Designing a nanobody against a universal stress protein from Macrococcus

The target was a universal stress protein from Macrococcus, with the sequence: MYQSVVIAVDGSDNSFRAAKEVLKINAMKYTLLSIVSHEDSKDAVLHSETSSVDQRKSLIQPIIEEYENNDITYEVRIEHGVPKDKIIQIGNTHEYDLLVIGTRGLNAFQEMVMGSVSHKVVKEVHIPVMVVK

The starting nanobody, numbered sequentially like the target, was: QVQLQESGGGLVQAGGSLRLSCAASGSNSDIRIDGWYRQAPGKQRELVAVINKKKSNNADSVKGRFTISRDNAKNTVYLQMDSLRPEDTAVYYCNAKDKKYNGLSYWGQGTQVTVSS

Structure prediction before any mutation:
């Protein structure tokens, strides 16, 4: 059984699917990690601006409702930075046993960088990584 | 706003027992205390035990020795620690989530547990 699982989430369908899929494994606690991007950082200072937290609440609210409905032990963690770098940094703290990331379906007009983020995370993170397609 | 207060720590001989308490003040319905963590000097904070509406789980390192429980009337969560070992020496923290803030966490200040040989 995993003890502490971190799932990188944004408002996308892929992150929602990843957050639902991970519930099929046994874990003591799940952390929903939301990263405020570089462009959004100008609006958010965690101490004095709760609006970035409110915005992240809206984006991931469907995931939170799913977790509440299933009596899941979880928390939400908000970080600021470049998503790929912050995800790698947090994974390599070894605070978590498993990192879960989603990826886009590859049949769409793919932004070349989406595959790059998942590839770089998998290459550089030293804990187990679960990629949900 | 919400405050968490851990208590019950102290110095105890190996093989002894302690009971930690975590109480939430300032709100009863918006806060759920759901776990205990510990942090030894120079180490990362680690999960010790969790409790949700239906069941509890313990980390493997404390399984069979620690018991987490809840008193809903007092909005208080307990950690009964039996058969204590020197490696259980750490600051113990409780953790709660606030439903008003979509699962954002609150942490207590911690209570020191020291187990001597």
């Amino acid at each position: 059984m995993y003890q502490s699982v971190v799932i990188a989430v944004d408002g996308s369908d892929n992150s929602f699917r990843a957050a639902k899929e991970v519930l099929k494994i046994n874990a003591m606690k799940y952390t929903l990690l939301s990263i405020v991007s570089h462009e959004d950082s100008k609006d958010a200072v965690l101490h004095s601006e709760t609006s970035s937290v409110d915005q992240r609440k809206s984006l991931i609210q469907p995931i939170i409702e799913e977790y509440e409905n299933n009596d899941i032990t979880y928390e939400v963690r908000i970080e600021h930075g470049v998503p790929k770098d912050k995800i790698i940094q947090i994974g390599n703290t070894h605070e978590y046993d498993l990192l879960v990331i989603g990826t886009r379906g590859l049949n769409a007009f793919q932004e070349m960088v989406m595959g790059s983020v998942s590839h770089k995370v998998v290459k550089e993170v030293h804990i187990p990584v679960m990629v949900v397609k | 706003q919400v405050q968490l207060q851990e208590s019950g720590g102290g110095l105890v001989q190996a093989g002894g027992s302690l009971r930690l308490s975590c109480a939430a003040s300032g709100s009863n319905s918006d806060i759920r205390i759901d776990g205990w963590y510990r942090q030894a000097p120079g180490k990362q904070r680690e999960l010790v035990a969790v409790i949700n509406k239906k069941k509890s789980n313990n980390a493997d390192s404390v399984k069979g020795r620690f018991t987490i429980s809840r008193d809903n009337a007092k909005n208080t969560v307990y950690l009964q620690m039996d058969s204590l070992r020197p490696e259980d020496t750490a600051v113990y923290y409780c953790n709660a989530k606030d439903k008003k803030y979509n699962g954002l966490s609150y942490w207590g200040q911690g209570t020191q547990v020291t187990v001597s040989s």

All structures and binding effects described here are computed predictions, not measurements.

The first variant, N28I/K100A/L104E, was predicted to weaken binding greatly. In the starting design, CDR3 residue L104 lay against the target's V76, K100 grazed its K57, and N28 in CDR1 made no steady contact. The variant had no reliable pose. Replacing a hydrophobic contact with a charge may have contributed, but the three mutations could not be separated.

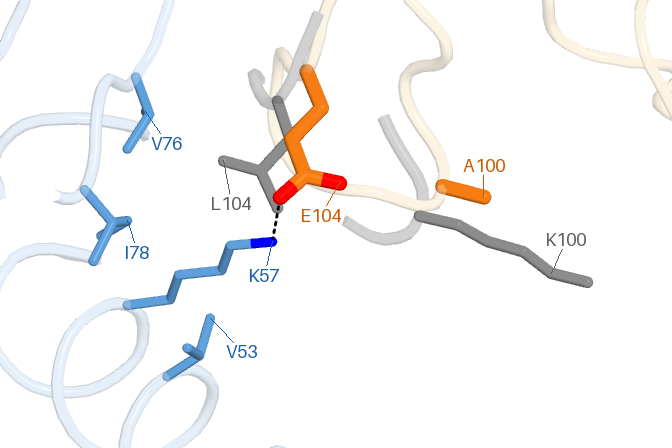
L104E and K100A near target V53, K57, V76 and I78, with old side chains gray, new ones orange and target residues blue. Throughout, dashed lines are the polar contacts of just the one model drawn; the text counts only contacts that most of the models share.

The binder with K99R/S105G was predicted to outbind the starting design. In CDR3, R99 formed a salt bridge with the target's E68, which K99 had only brushed. Position 105 traded a hydrogen bond to target E75 for a backbone-to-backbone bond with target V76, and the binder's N95 picked up E75. These gains apparently outweighed the loss of its K97 salt bridge to E68 and its L104 contact with V76. Both mutations were kept.

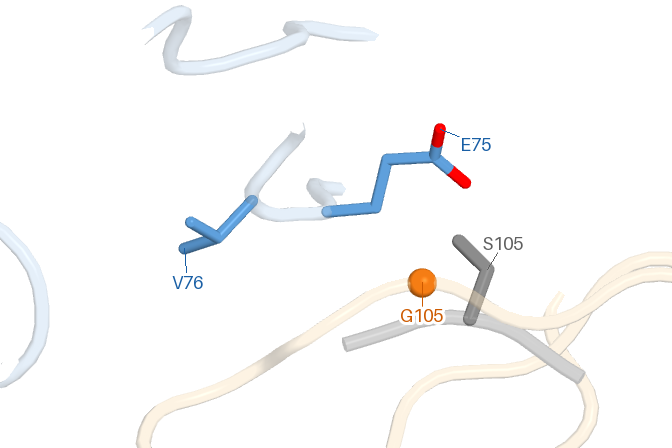
S105G beside target E75 and V76.

Following N52H/A59N, the binder was expected to bind less tightly than the best design so far. In CDR2, N52 had hydrogen-bonded to the target's D71 backbone and T73. The larger H52 bonded to the target's I72 backbone instead, while N59 settled against its M28. The pose shifted, creating new contacts but costing several, including those of binder V50 with M28 and binder K53 with the D71 backbone.

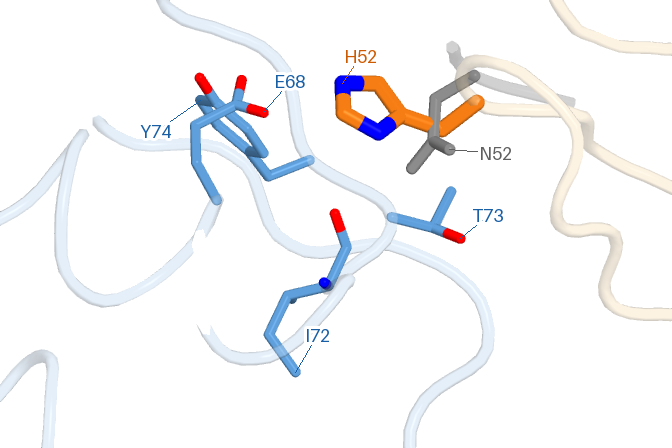
N52H near target E68, I72, T73 and Y74, with the old binder superimposed on the new pose.

N58W/N102Q/G105M sharply weakened predicted binding, and no dependable pose emerged. The binder's N58 had skimmed target M28, N102 had rested on target K57 and I64, and G105 had bonded to the target's V76 backbone. All three replacements were larger, so crowding was a possible cause.

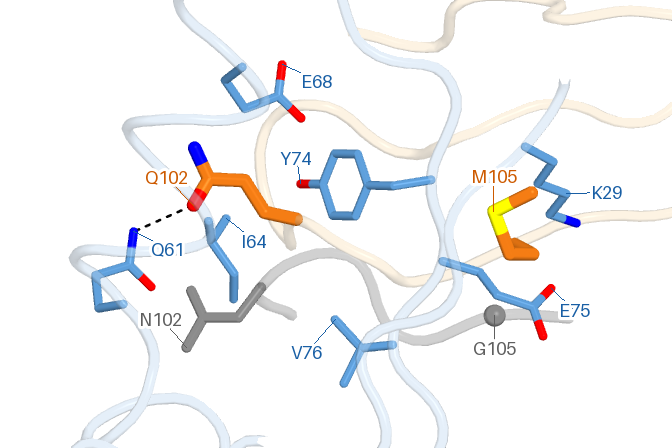
N102Q and G105M among target K29, Q61, I64, E68, Y74, E75 and V76.

The D34E/K97S/N102L variant underperformed the best design so far in the predictions. The binder's K97 had lain along target Y74 and hydrogen-bonded to its backbone, which the short serine could scarcely reach. In CDR1, E34 lost the close fit of D34 against target T73, while L102 kept target K57 but not I64. The binder's G105 also lost its backbone bond, so the cost may have been spread over several sites.

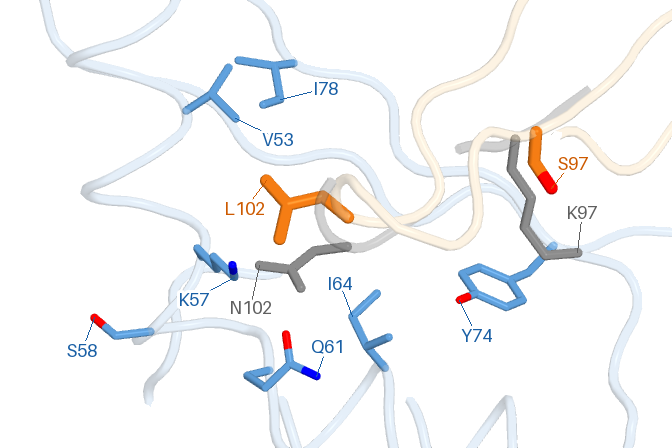
N102L and K97S with target V53, K57, Q61, I64, Y74 and I78.

After A59L/L104Y, the binder was expected to bind far less tightly. L59 gained contact with the target's Q3, but Y104 found no steady partner, whereas L104 had been resting on the target's I78. The binder's D34 contact with target T73 and its G105 bond to target V76 also disappeared. The aromatic ring may have fitted poorly where leucine had sat.

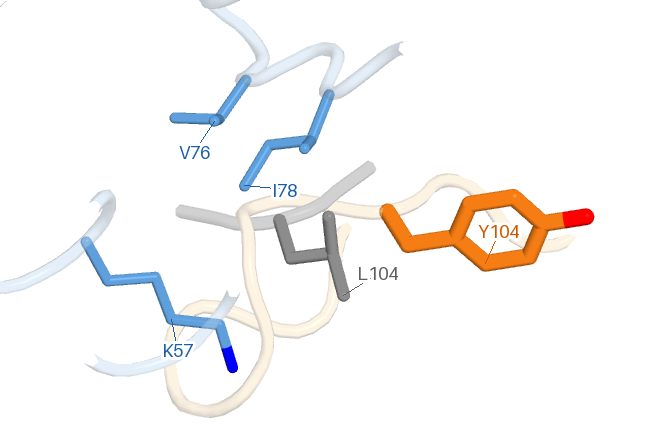
L104Y near target K57, V76 and I78.

L104E alone weakened predicted binding. Glutamate formed a salt bridge with the target's K57, but the contact with its I78 was lost, as was the backbone bond from binder G105 to target V76. An exposed salt bridge competes with water, and this one apparently could not repay those losses.

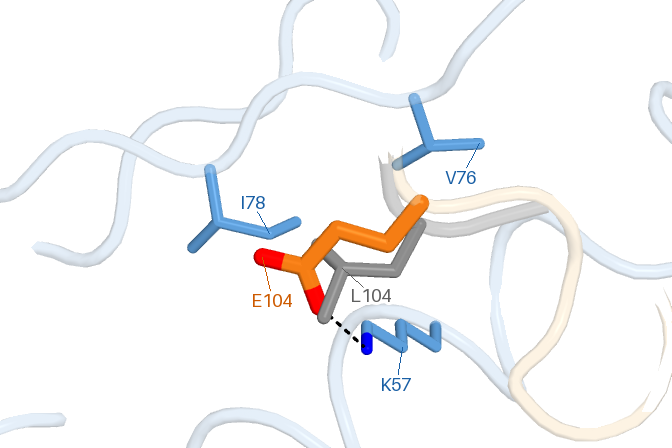
L104E near target K57, V76 and I78.

The binder with N52L/N95I/N102S was predicted to fall short of the best design so far, and it adopted a different pose. The hydrophobic replacements could not reproduce the hydrogen bonds of N52 to target D71 and T73, or of CDR3 residue N95 to target K29 and E75. L52 lay against target K29, T73 and Y74 instead, I95 had no steady partner, and S102 only skirted target R77 to E79.

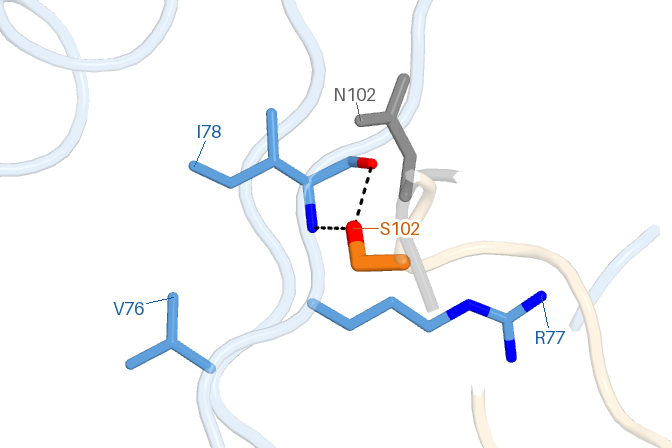
N102S near target V76, R77 and I78, with the old binder overlaid on the new pose.

Following N52S/N58L/R99T, the binder was expected to bind more tightly. The small S52 hydrogen-bonded to the target's D71, while L58, like the asparagine before it, hardly reached target M28. T99 gave up the salt bridge to target E68, but R32 in the binder's CDR1 took it over. Binder N102 lost contact with target I64. This comparison did not reveal which mutation mattered most, and all three were carried forward.

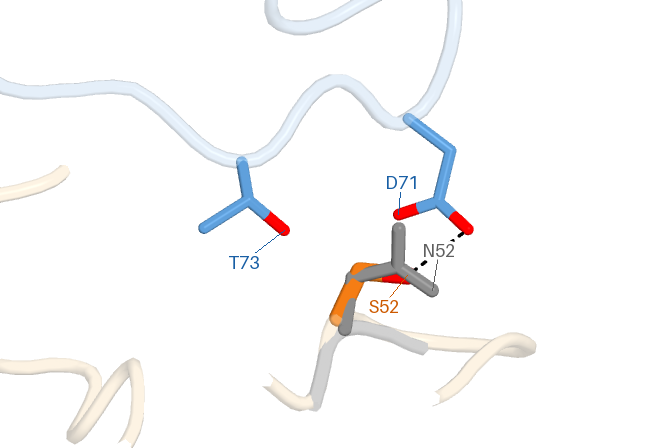
N52S beside target D71 and T73.

R32Q/D34M/V50F greatly weakened predicted binding and left no credible pose. It removed the charge that paired with the target's E68 and enlarged two binder residues resting on the target's T73: D34 and V50, the latter also touching target M28. The larger side chains may not have fitted this close-packed patch.

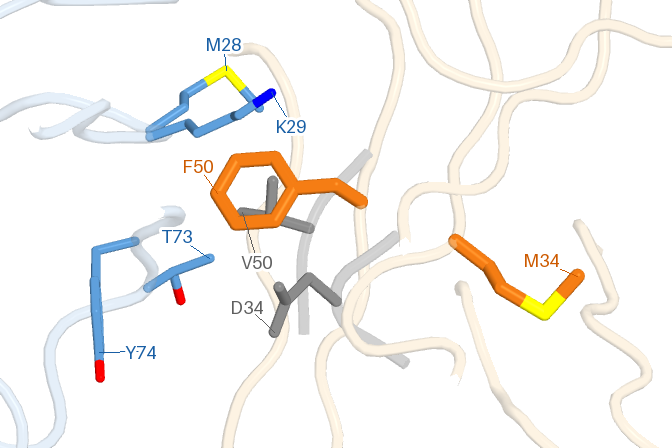
V50F and D34M with target M28, K29, T73 and Y74.

The D34P/V50I/Y101Q variant was predicted to fall far below the best design so far, also without a reliable pose. The binder's Y101 had only grazed target Q61, whereas D34 and V50 both lay against target T73. Proline could have distorted the backbone, or isoleucine crowded the patch, but neither was tested alone.

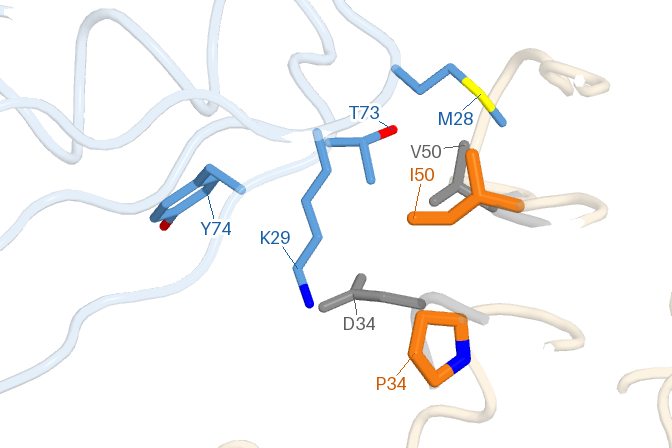
V50I and D34P with target M28, K29, T73 and Y74.

With K55N/A59V/G103I, the binder was expected to bind about as tightly as the best design so far, and the mutations were not kept. In CDR3, I103 retained the backbone bond to target V76 and added side-chain contacts with target I64, Y74 and V76. N55 hydrogen-bonded to target D71, which K55 had leaned on, and V59 met target Q3 and M28. Lost contacts, of binder K53 with D71 and binder N102 with target K57, may have offset these gains.

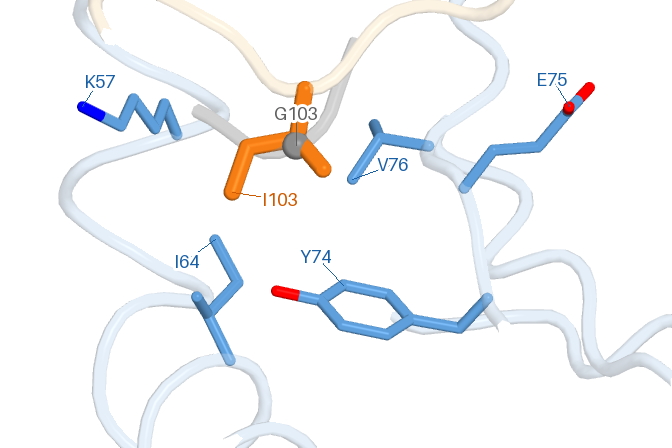
G103I among target K57, I64, Y74, E75 and V76.

R32W/L58T left predicted binding essentially unchanged and was not retained. W32 made no steady contact in place of the salt bridge to the target's E68, and T58 remained at the fringe of the target's M28. That salt bridge therefore seemed dispensable in this setting.

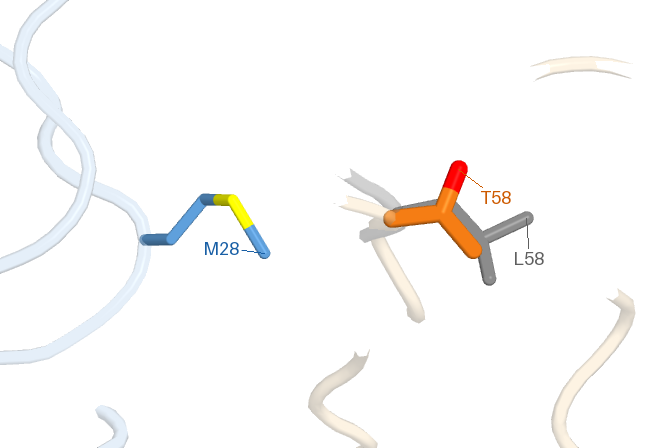
L58T beside target M28.

The binder with G103Y was predicted to outbind the best design so far, and the mutation was kept. Tyrosine preserved the backbone bond to the target's V76 and spread across its I64, E68, Y74 and V76. The ring probably covered a largely hydrophobic surface that glycine had left bare. Isoleucine had reached much of this patch too, but without E68 and alongside other mutations.

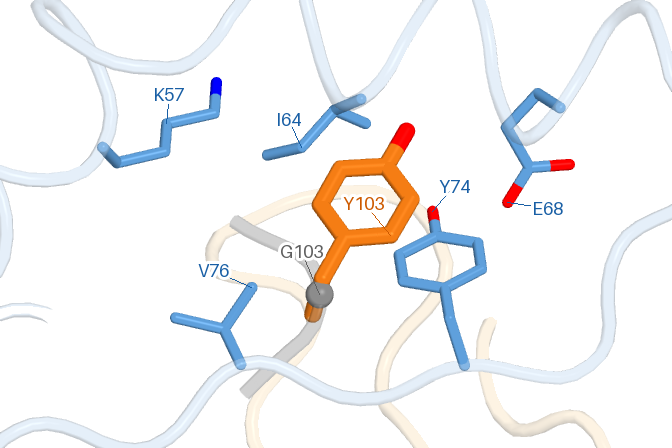
G103Y among target K57, I64, E68, Y74 and V76.

Following N95S, the binder was expected to bind about as tightly as before, so N95 stayed. The shorter serine lost the hydrogen bond to the target's K29, while the binder's K97 gained a salt bridge with target E68, perhaps in compensation.

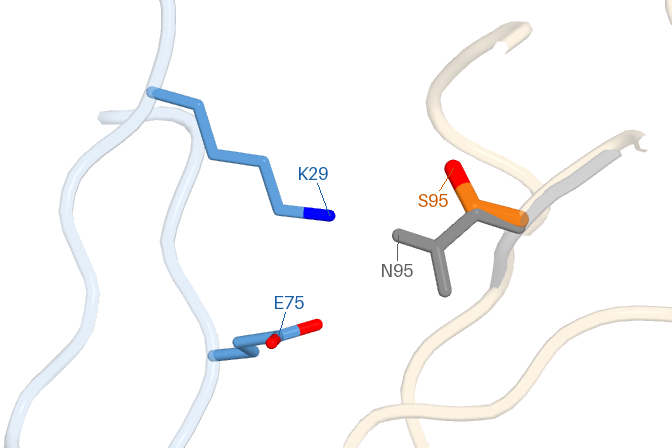
N95S near target K29 and E75.

S52N, which restored the original residue, greatly weakened predicted binding. Asparagine hydrogen-bonded to the target's D71 backbone and T73, yet the binder lost the salt bridges from R32 and K53 to target E68, along with the D34 contact on T73. This single mutation suggested that the smaller serine let neighboring residues sit better against the target.

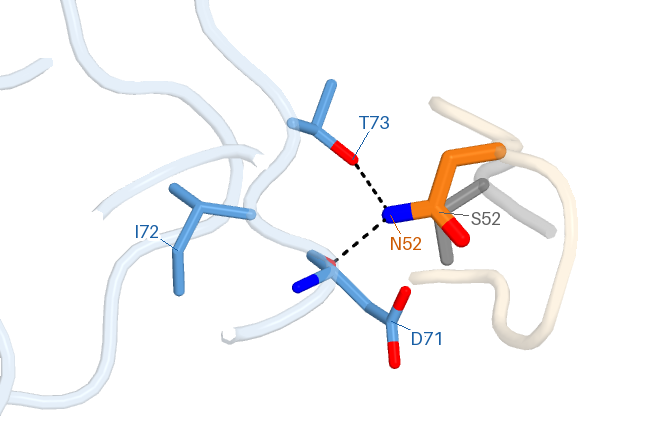
S52N beside target D71, I72 and T73.

The S52Y/G105R variant lagged far behind the best design so far in the predictions and had no trustworthy pose. S52 had bonded to target D71, and G105 had lain lightly against target E75 and V76. Bulk at either site could have been responsible, in keeping with the earlier large replacements at both.

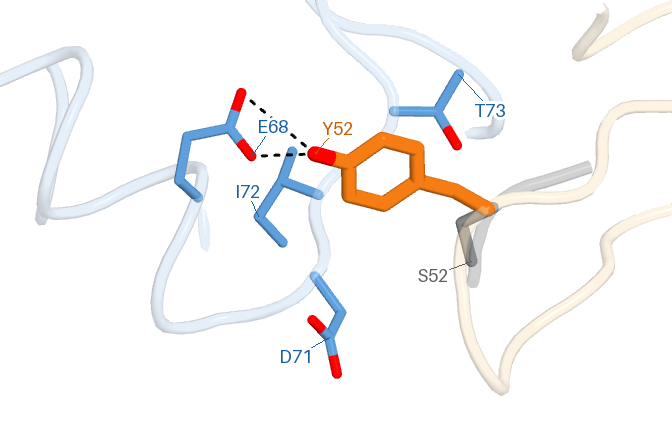
S52Y near target E68, D71, I72 and T73.

The best design overall carried N52S/N58L/K99T/G103Y/S105G relative to the start. It had a confidently modelled interface and was predicted to bind far better than the starting nanobody. Its sequence was: QVQLQESGGGLVQAGGSLRLSCAASGSNSDIRIDGWYRQAPGKQRELVAVISKKKSNLADSVKGRFTISRDNAKNTVYLQMDSLRPEDTAVYYCNAKDTKYNYLGYWGQGTQVTVSS

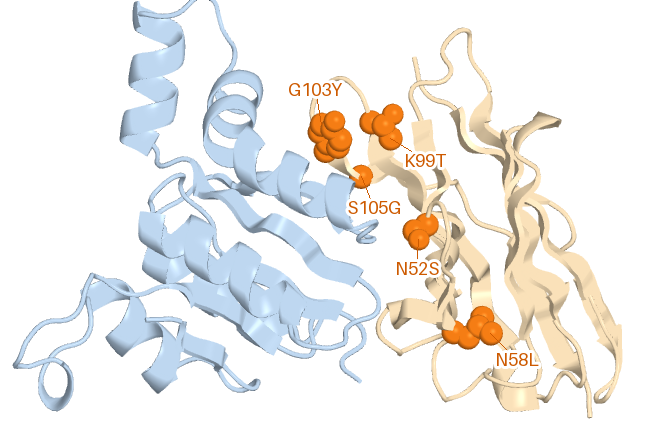
The final complex, with the target pale blue, the binder pale orange and side chains that differ from the start shown as orange spheres.

The predictions favored a binder that gripped the target's stretch from I64 to V76 with both CDR2 and CDR3. The clearest preferences were a small polar serine at binder position 52, bonded to target D71, and a tyrosine at 103, covering target I64, E68, Y74 and V76 while keeping its backbone bond. Around these, they favored leucine at 104 and, less certainly, glycine at 105, a long lysine at 97 along target Y74, and the compact D34 and V50 against target T73. Binder K53 to K55 also held target D71, L47 and N57 met target M28, and Y37 bonded to target K29, although most of these were never varied.

Binder positions 32, 58 and 95 tolerated some change, and target E68 accepted several positively charged partners. The predictions argued against anything larger than serine at 52 and against trading the hydrophobic contact at 104 for a salt bridge. Replacing D34 or V50, or adding bulk at 104 or 105, was also disfavored, though only in variants that carried other mutations.